Substitutions in a nanobody against an XRE-family regulator

The target was a DNA-binding transcriptional regulator with an XRE-family helix-turn-helix domain, from Halarsenatibacter silvermanii.

Target sequence: MYYYYQKNRLDNLIKHRVERGLTQQDMADYLGMGRSTYQRKEYGENQFLLNESIILMLFFGEPFMDLFGDLFESFARMEVDKNS

Starting nanobody, numbered sequentially along the chain: QVQLVESGGGSVQAGGSLRLSCAASGSTFRTSGMGWFRQAPGKEREGVAALNRIGGSTYYANSVKGRFTVSLDNAKNTVYLQMNSLKPEDTALYYCAAAISLRTLLGGDESRVYWGQGTQVTVSA

Computed backbone of the complex, before any changes:
């Protein structure tokens, strides 16, 4: 058994951002990064730093799993196909 | 929701100094852009000095550079405006303001900004 990274959008984070009427540019400005950098992290192409994740938890007032739970699906356990 | 309460306004002779304070409460963590605007009678409200809590960027209007200093006490959620070498032209109603970022604060869309009630500064010749 082994794990590997699969790109997953952070759909819960996106939902919370959109519900507040916030753009990716707004969040990028808040975190002090470029909009494209934020977009790649939000879309699961890159990872947020731990401190960035904590800031987002405080910003939204949500527990880690409610924002970033999609990350656990990014580390899917791959079942090896057994041919007879 | 963010509430902003200004204090420290008053009357002073030209050349004098005042220090304005703005205590922020509520969801203050969501507002990295904080600062000060002013509105003189018959004029539009203008940005004076502001900062980003995250990253530490600052803004100063050209008319106040070298005379005014904006600063923040994170522990008290309080932003300050130190106003030195005051001129009669600085007479205005001063508003504390906050937004998600400095860009949003200065961006012109007042609906995205939290405003204080204002504190009067009057500078006599």
């Amino acid at each position: 058994m082994y794990y590997y990274y699969q790109k997953n959008r952070l759909d819960n984070l996106i939902k919370h951002r959109v519900e507040r009427g916030l753009t990716q540019q707004d969040m990028a400005d808040y975190l002090g990064m470029g909009r494209s950098t934020y977009q790649r992290k939000e879309y699961g192409e890159n990872q947020f730093l731990l401190n960035e994740s904590i800031i987002l938890m405080l910003f939204f007032g949500e527990p880690f799993m409610d924002l970033f739970g999609d990350l656990f699906e990014s580390f899917a356990r791959m079942e090896v196909d057994k041919n007879s | 929701q963010v509430q902003l309460v200004e204090s420290g306004g008053g009357s002073v002779q030209a050349g004098g100094s005042l220090r304005l304070s703005c205590a922020a409460s509520g969801s203050t963590f969501r507002t990295s852009g904080m600062g000060w605007f002013r509105q003189a009678p018959g004029k539009e409200r203008e940005g004076v000095a502001a900062l980003n809590r995250i990253g530490g960027s600052t803004y100063y209007a050209n008319s106040v550079k070298g005379r005014f200093t904006v600063s923040l006490d994170n522990a008290k959620n309080t932003v300050y405006l130190q106003m030195n070498s005051l001129k009669p032209e600085d007479t205005a109603l001063y508003y504390c303001a906050a937004a998600i970022s400095l860009r949003t604060l200065l961006g012109g869309d007042e609906s995205r900004v939290y405003w204080g009630q204002g504190t009067q500064v009057t500078v006599s010749a």

All structures and binding effects described here came from computed predictions rather than measurements.

Round 1 made the substitution I100K in the binder's CDR3, and the variant ranked worse than the starting design. The isoleucine had rested against the target's L22, D26, Y30 and F59, while the lysine variant could not be placed reliably on the target. A charged side chain probably suited this mostly nonpolar patch poorly, even with an aspartate nearby.

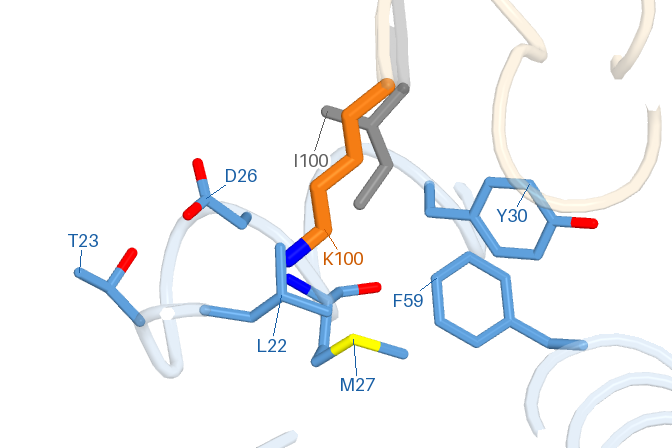
I100K laid onto the earlier pose near the target's L22, D26, Y30 and F59, with the old side chain gray, the new one orange and target residues blue. Here and below, any dashes link polar atoms that lie close in one sampled model; the discussion ignores those that don't recur across predictions.

Round 2 tried I100W/T104S in CDR3, which ranked about level with the start. Tryptophan kept the isoleucine's partners and added a hydrogen bond to the backbone of the target's D26, while position 104 lost its faint contact with that residue. The binder's S32 and N52 gained hydrogen bonds to the backbone of the target's Y30, but its R30 lost a hydrogen bond and its R112 a salt bridge. Gains and losses may have cancelled, and the starting design remained the running best.

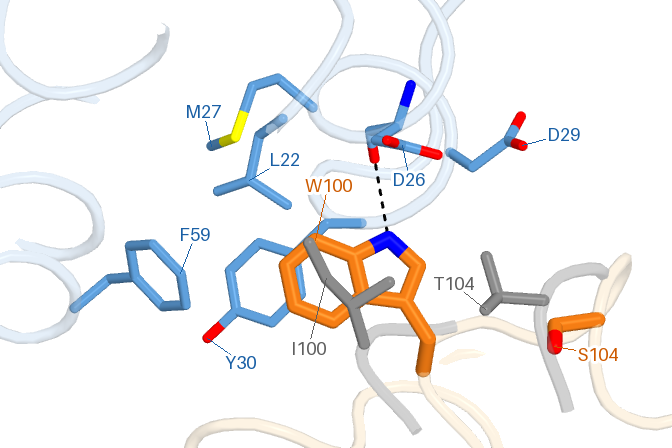
I100W/T104S with the target's L22, D26, Y30 and F59.

With R112H, in round 3, the nanobody was expected to be a weaker binder. This CDR3 arginine had formed a salt bridge with the target's D26, and the variant had no dependable predicted pose. Histidine is shorter and mostly uncharged at neutral pH, so it probably could not replace that pairing.

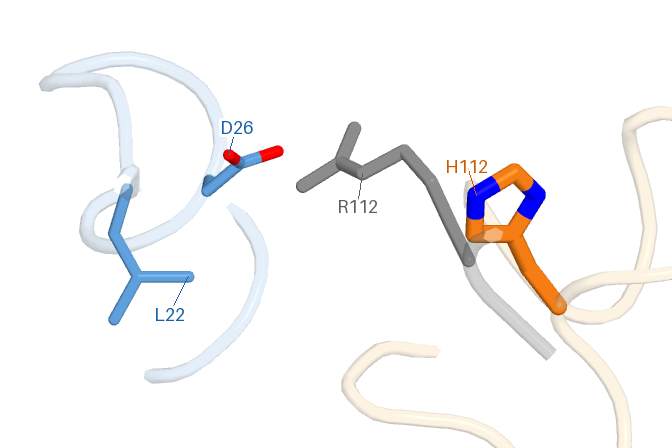
R112H with the target's L22 and D26.

Round 4 introduced F29W/R30S in CDR1, and the design ranked far better, becoming the running best. The binder's F29 had lain against the target's I55, L58 and F59. Tryptophan kept the contact with L58 and the backbone hydrogen bond to the target's Y30. The binder's R30 had touched the target's F59 and hydrogen-bonded to its backbone, but had also sat near the like-charged R20 of the target. Serine only grazed the target's Y30 and F59, and the binder's I54 now reached the target's I55. Relief of charge repulsion may have helped, as may the larger ring, but neither substitution was tested alone.

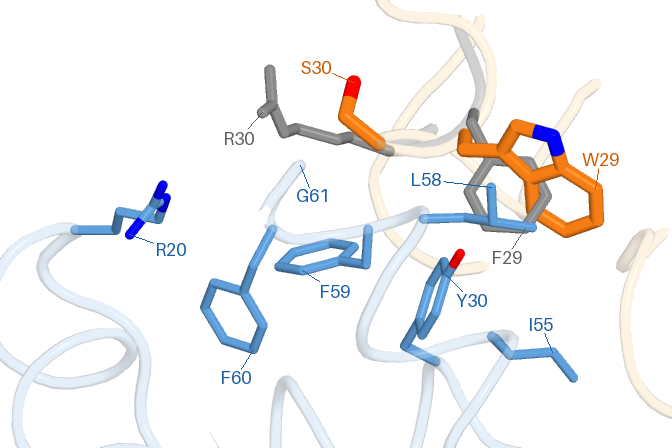
F29W/R30S with the target's R20, Y30, I55, L58 and F59.

S30M followed in round 5 and ranked worse than the running best. Methionine settled against the target's F59, which serine had only brushed. That contact looks chemically reasonable and did not explain the decline, a reminder that more contact need not improve a design.

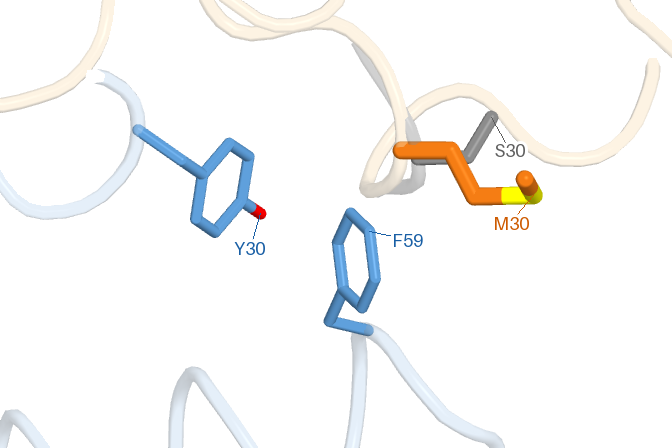
S30M with the target's Y30 and F59.

Round 6 combined R103V/R112Q in CDR3, giving what was expected to be a much weaker binder. R103 had lain against the target's D29 and formed a salt bridge with it, and R112 had paired with the target's D26. No reliable pose emerged. Removing positive charge opposite these aspartates was a plausible cause, though the share of each substitution was unknown.

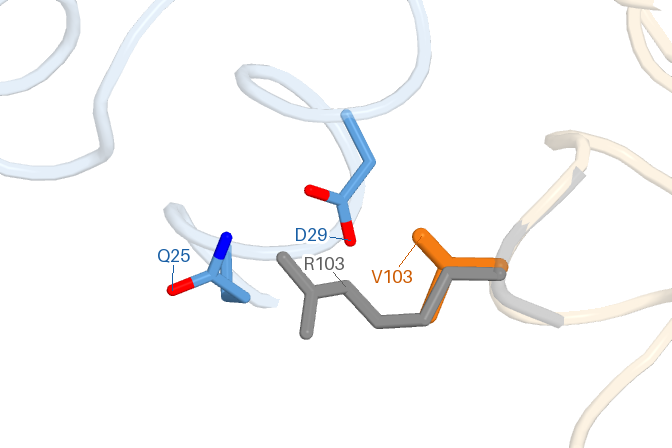
R103V laid onto the earlier pose near the target's Q25 and D29.

In round 7, R103Y ranked far worse. Tyrosine offers bulk and a hydroxyl but cannot form arginine's salt bridge with the target's D29, and the variant's placement was uncertain. Since the binder's R112 was retained, changing position 103 alone was enough for a large setback.

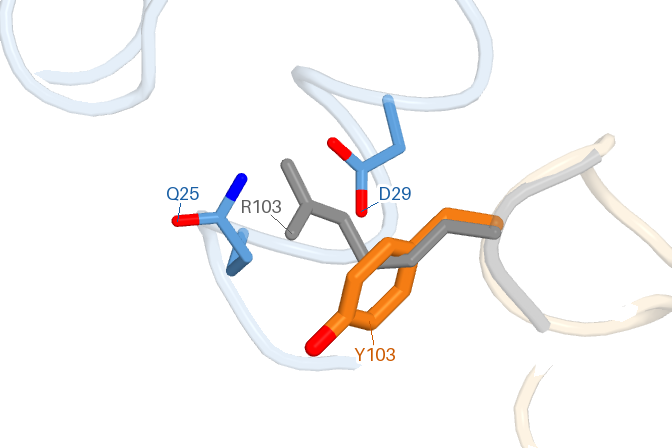
R103Y laid onto the earlier pose near the target's Q25 and D29.

Round 8 turned to CDR2 with I54D, and the result was expected to be a much weaker binder. The isoleucine had nestled against the target's Y30, L31 and I55, whereas the aspartate variant lacked a trustworthy pose. A carboxylate pays heavily for giving up its surrounding water, and these hydrophobic neighbours probably offered little in return.

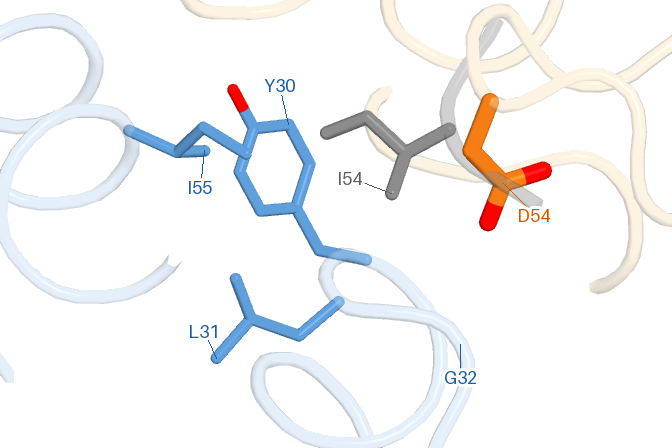
I54D laid onto the earlier pose near the target's Y30, L31 and I55.

The CDR3 pair I100V/S101N, in round 9, ranked far worse. The binder's I100 had contacted the target's L22, D26, Y30 and F59, and its S101 the target's D29. The new arrangement could not be predicted with confidence. Valine may have underfilled its site, or asparagine may have crowded its own, and the pair could not distinguish these possibilities.

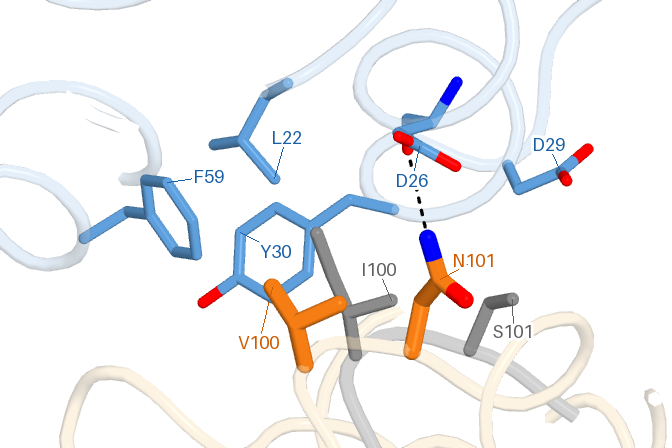
I100V/S101N with the target's L22, D26, D29, Y30 and F59.

Round 10 tested R103P, which was expected to be a far weaker binder and yielded no dependable pose. Proline removed the charge that had paired with the target's D29. It also restricts the backbone, which may have disturbed the CDR3 loop.

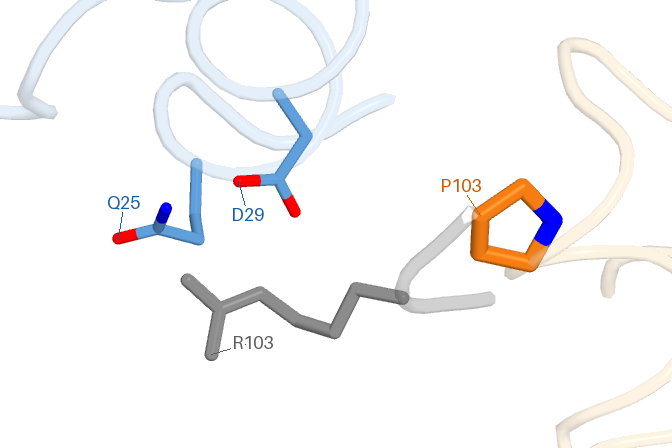
R103P with the target's Q25 and D29.

R103G, in round 11, ranked much worse, again without a reliable placement. Glycine leaves no side chain to meet the target's D29. Bulky tyrosine, rigid proline and flexible glycine had now fared alike, pointing to the missing positive charge as their common problem.

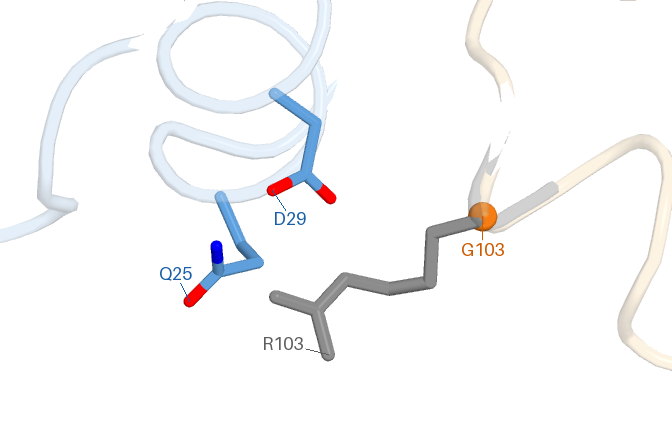
R103G laid onto the earlier pose near the target's Q25 and D29.

Round 12 made I100L, which ranked better and joined F29W/R30S in the running best. Leucine kept contact with the target's D26, Y30 and F59 but no longer reached L22. The binder's W29 gained contact with the target's I55, and its S32 and N52 formed hydrogen bonds to the backbone of the target's Y30 and D29, respectively. Leucine has isoleucine's size but branches farther from the backbone, and that shape may have let the neighbouring loops seat more closely.

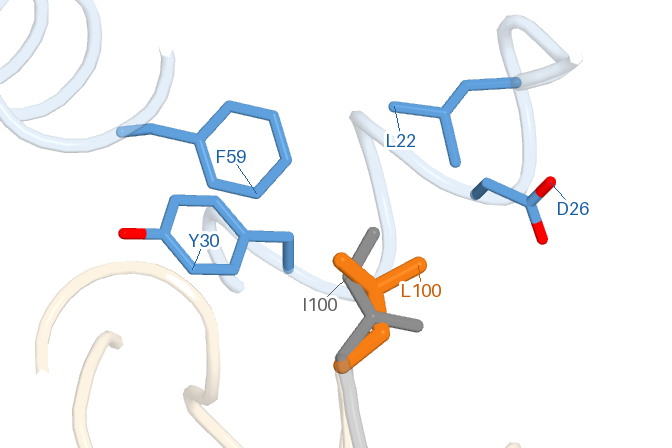
I100L with the target's L22, D26, Y30 and F59.

In round 13, S32I/R103K was expected to be a much weaker binder, and its pose was uncertain. The binder's S32, in CDR1, had touched the target's Y30 and hydrogen-bonded to its backbone. Isoleucine is bulkier and has no hydroxyl to offer. Lysine preserved the positive charge opposite the target's D29, though with a shorter reach. This round alone could not apportion the loss.

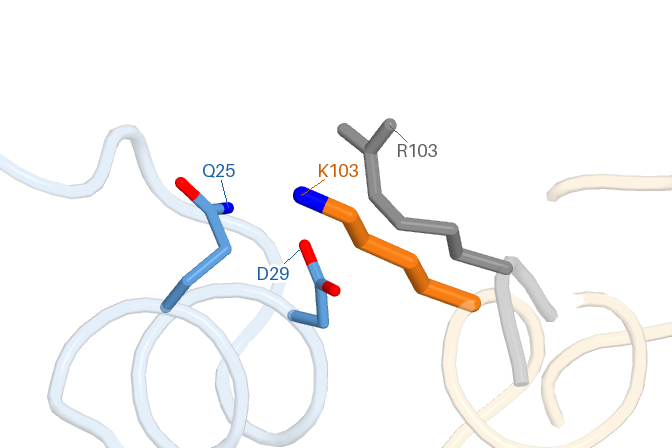
R103K with the target's Q25 and D29.

Round 14 brought G55S in CDR2, and the design was expected to be a stronger binder, so it became the running best. Glycine had made no lasting contact, while serine rested against the target's G32, in a loop. A small side chain could plausibly fit beside a residue that has none. The salt bridge between the binder's R112 and the target's D26 disappeared, suggesting that this design could do without it.

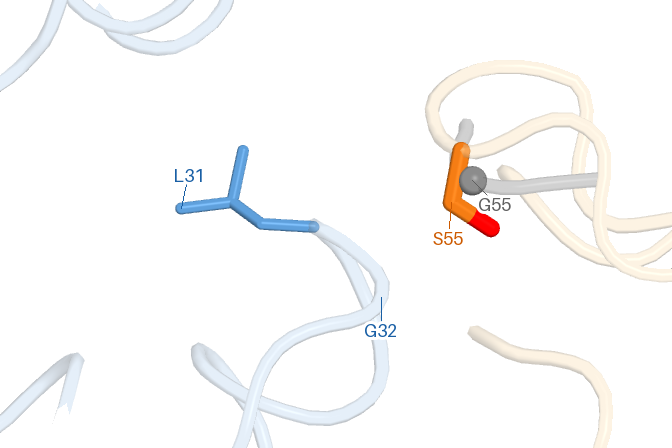
G55S with the target's L31 and G32.

N52V/R103Q, in round 15, ranked far worse and gave no convincing pose. The binder's N52, in CDR2, had hydrogen-bonded to the backbone of the target's D29 and Y30, which a valine side chain cannot do. Glutamine is polar but lacks arginine's charge for pairing with the target's D29. Either change could have accounted for the result.

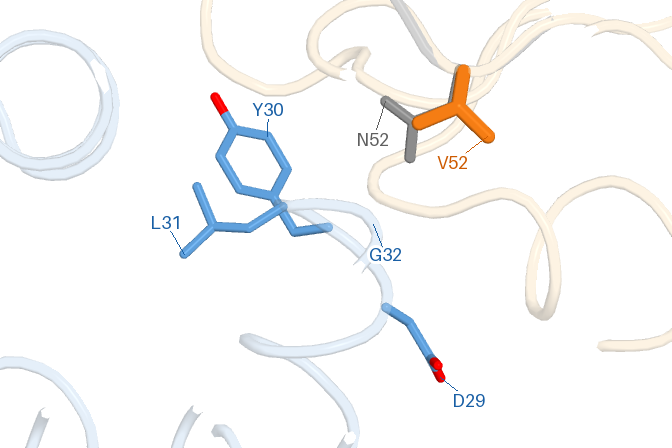
N52V laid onto the earlier pose near the target's D29 and Y30.

Round 16 applied I54D to the updated running best, and it ranked far worse. Isoleucine's contacts with the target's Y30, L31 and I55 again gave way to an uncertain placement. The substitutions adopted since round 8 had apparently made this patch no more hospitable to a charge.

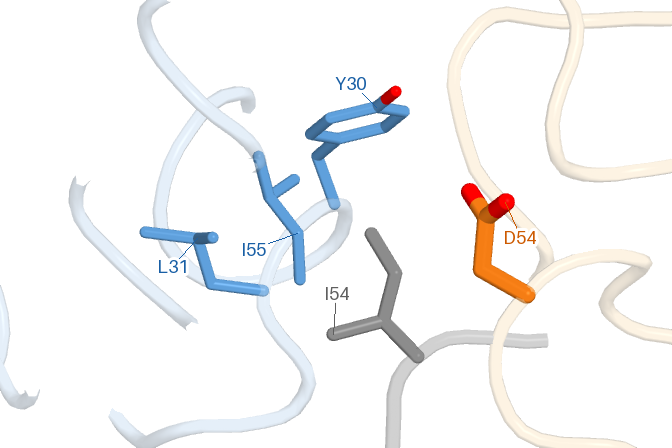
I54D with the target's Y30, L31 and I55.

Round 17 tried R103K alone, which ranked about the same, and the running best kept its arginine. Lysine preserved both the contact and the salt bridge with the target's D29, supporting the inference that positive charge was what mattered here. It also made S32I the likelier cause of the decline in round 13, although that variant had lacked G55S.

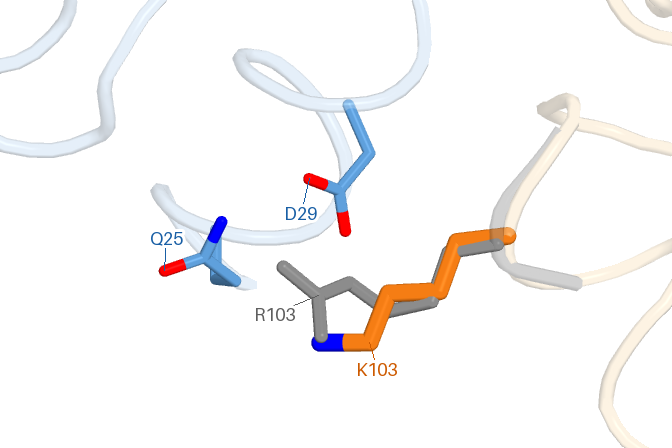
R103K with the target's Q25 and D29.

With S30D/T31L in CDR1, round 18 produced what was expected to be a weaker binder. Aspartate lay against the target's F59, which serine had only skimmed, and leucine, like threonine before it, scarcely met the target's Y30. The binder's W29 lost contact with the target's I55. A carboxylate beside a nonpolar ring or a shift in the loop may have been responsible, but the substitutions were not separated.

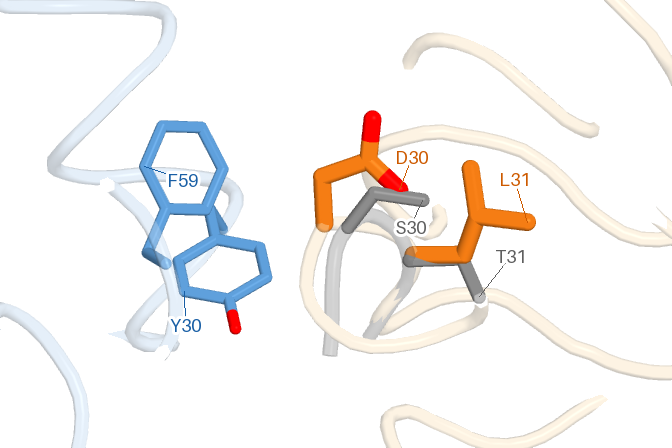
S30D/T31L with the target's Y30 and F59.

Round 19 tested I54T, and the variant ranked far worse. Threonine still touched the target's Y30, L31 and I55, and even added hydrogen bonds to the backbone of Y30 and L31, so the contacts alone did not explain the drop. Together with I54D, the result suggested that the site valued hydrophobic bulk, which a smaller polar side chain could not supply.

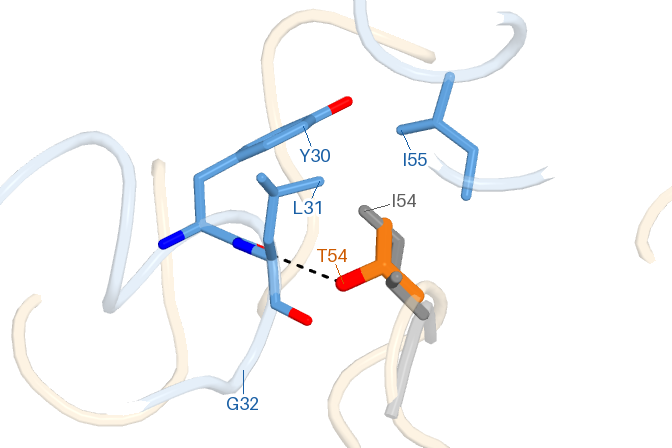
I54T with the target's Y30, L31 and I55.

The overall best design came from round 14 and carried F29W/R30S/G55S/I100L. It ranked far better than the start, and its interface was predicted with confidence.

Its sequence was: QVQLVESGGGSVQAGGSLRLSCAASGSTWSTSGMGWFRQAPGKEREGVAALNRISGSTYYANSVKGRFTVSLDNAKNTVYLQMNSLKPEDTALYYCAAALSLRTLLGGDESRVYWGQGTQVTVSA

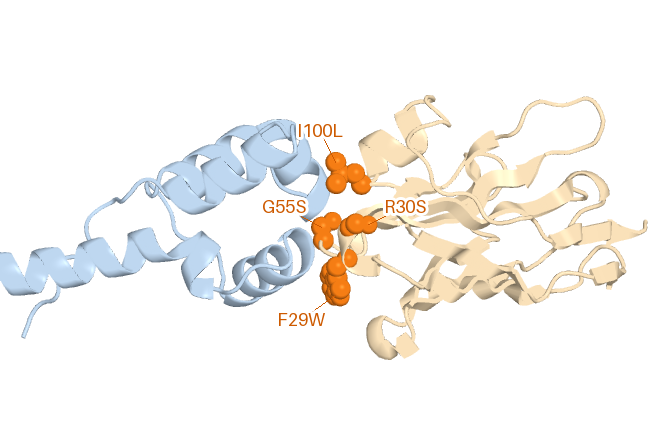
The whole final complex, with the target pale blue, the binder pale orange and side chains that differ from the start as orange spheres.

The predictions favored a binder that surrounded the target's Y30 and covered the nearby helical surface with hydrophobic side chains. The binder's W29 met the target's I55 and L58, its I54 met Y30, L31 and I55, and its L100 met D26, Y30 and F59. Leucine ranked above isoleucine at position 100, while the tryptophan at 29 was only ever assessed together with R30S.

Around these, the predictions favored a positive charge at binder position 103, either arginine or lysine, to pair with the target's D29. Compact polar residues completed the fit: the binder's S32 and N52 hydrogen-bonded to the target's backbone, S55 lay against the target's G32, and S101 against its D29. Support for keeping the binder's S32, N52 and S101 was less direct, since each was changed only in a pair. The binder's R112 seemed useful in the starting design, but its salt bridge was absent from the best one.

The computed outcomes argued against an uncharged residue at binder position 103, aspartate or threonine at 54, and lysine at 100. At binder position 30 they favored serine over methionine, with weaker evidence against arginine and aspartate. Extra contacts or hydrogen bonds alone did not ensure a better rank.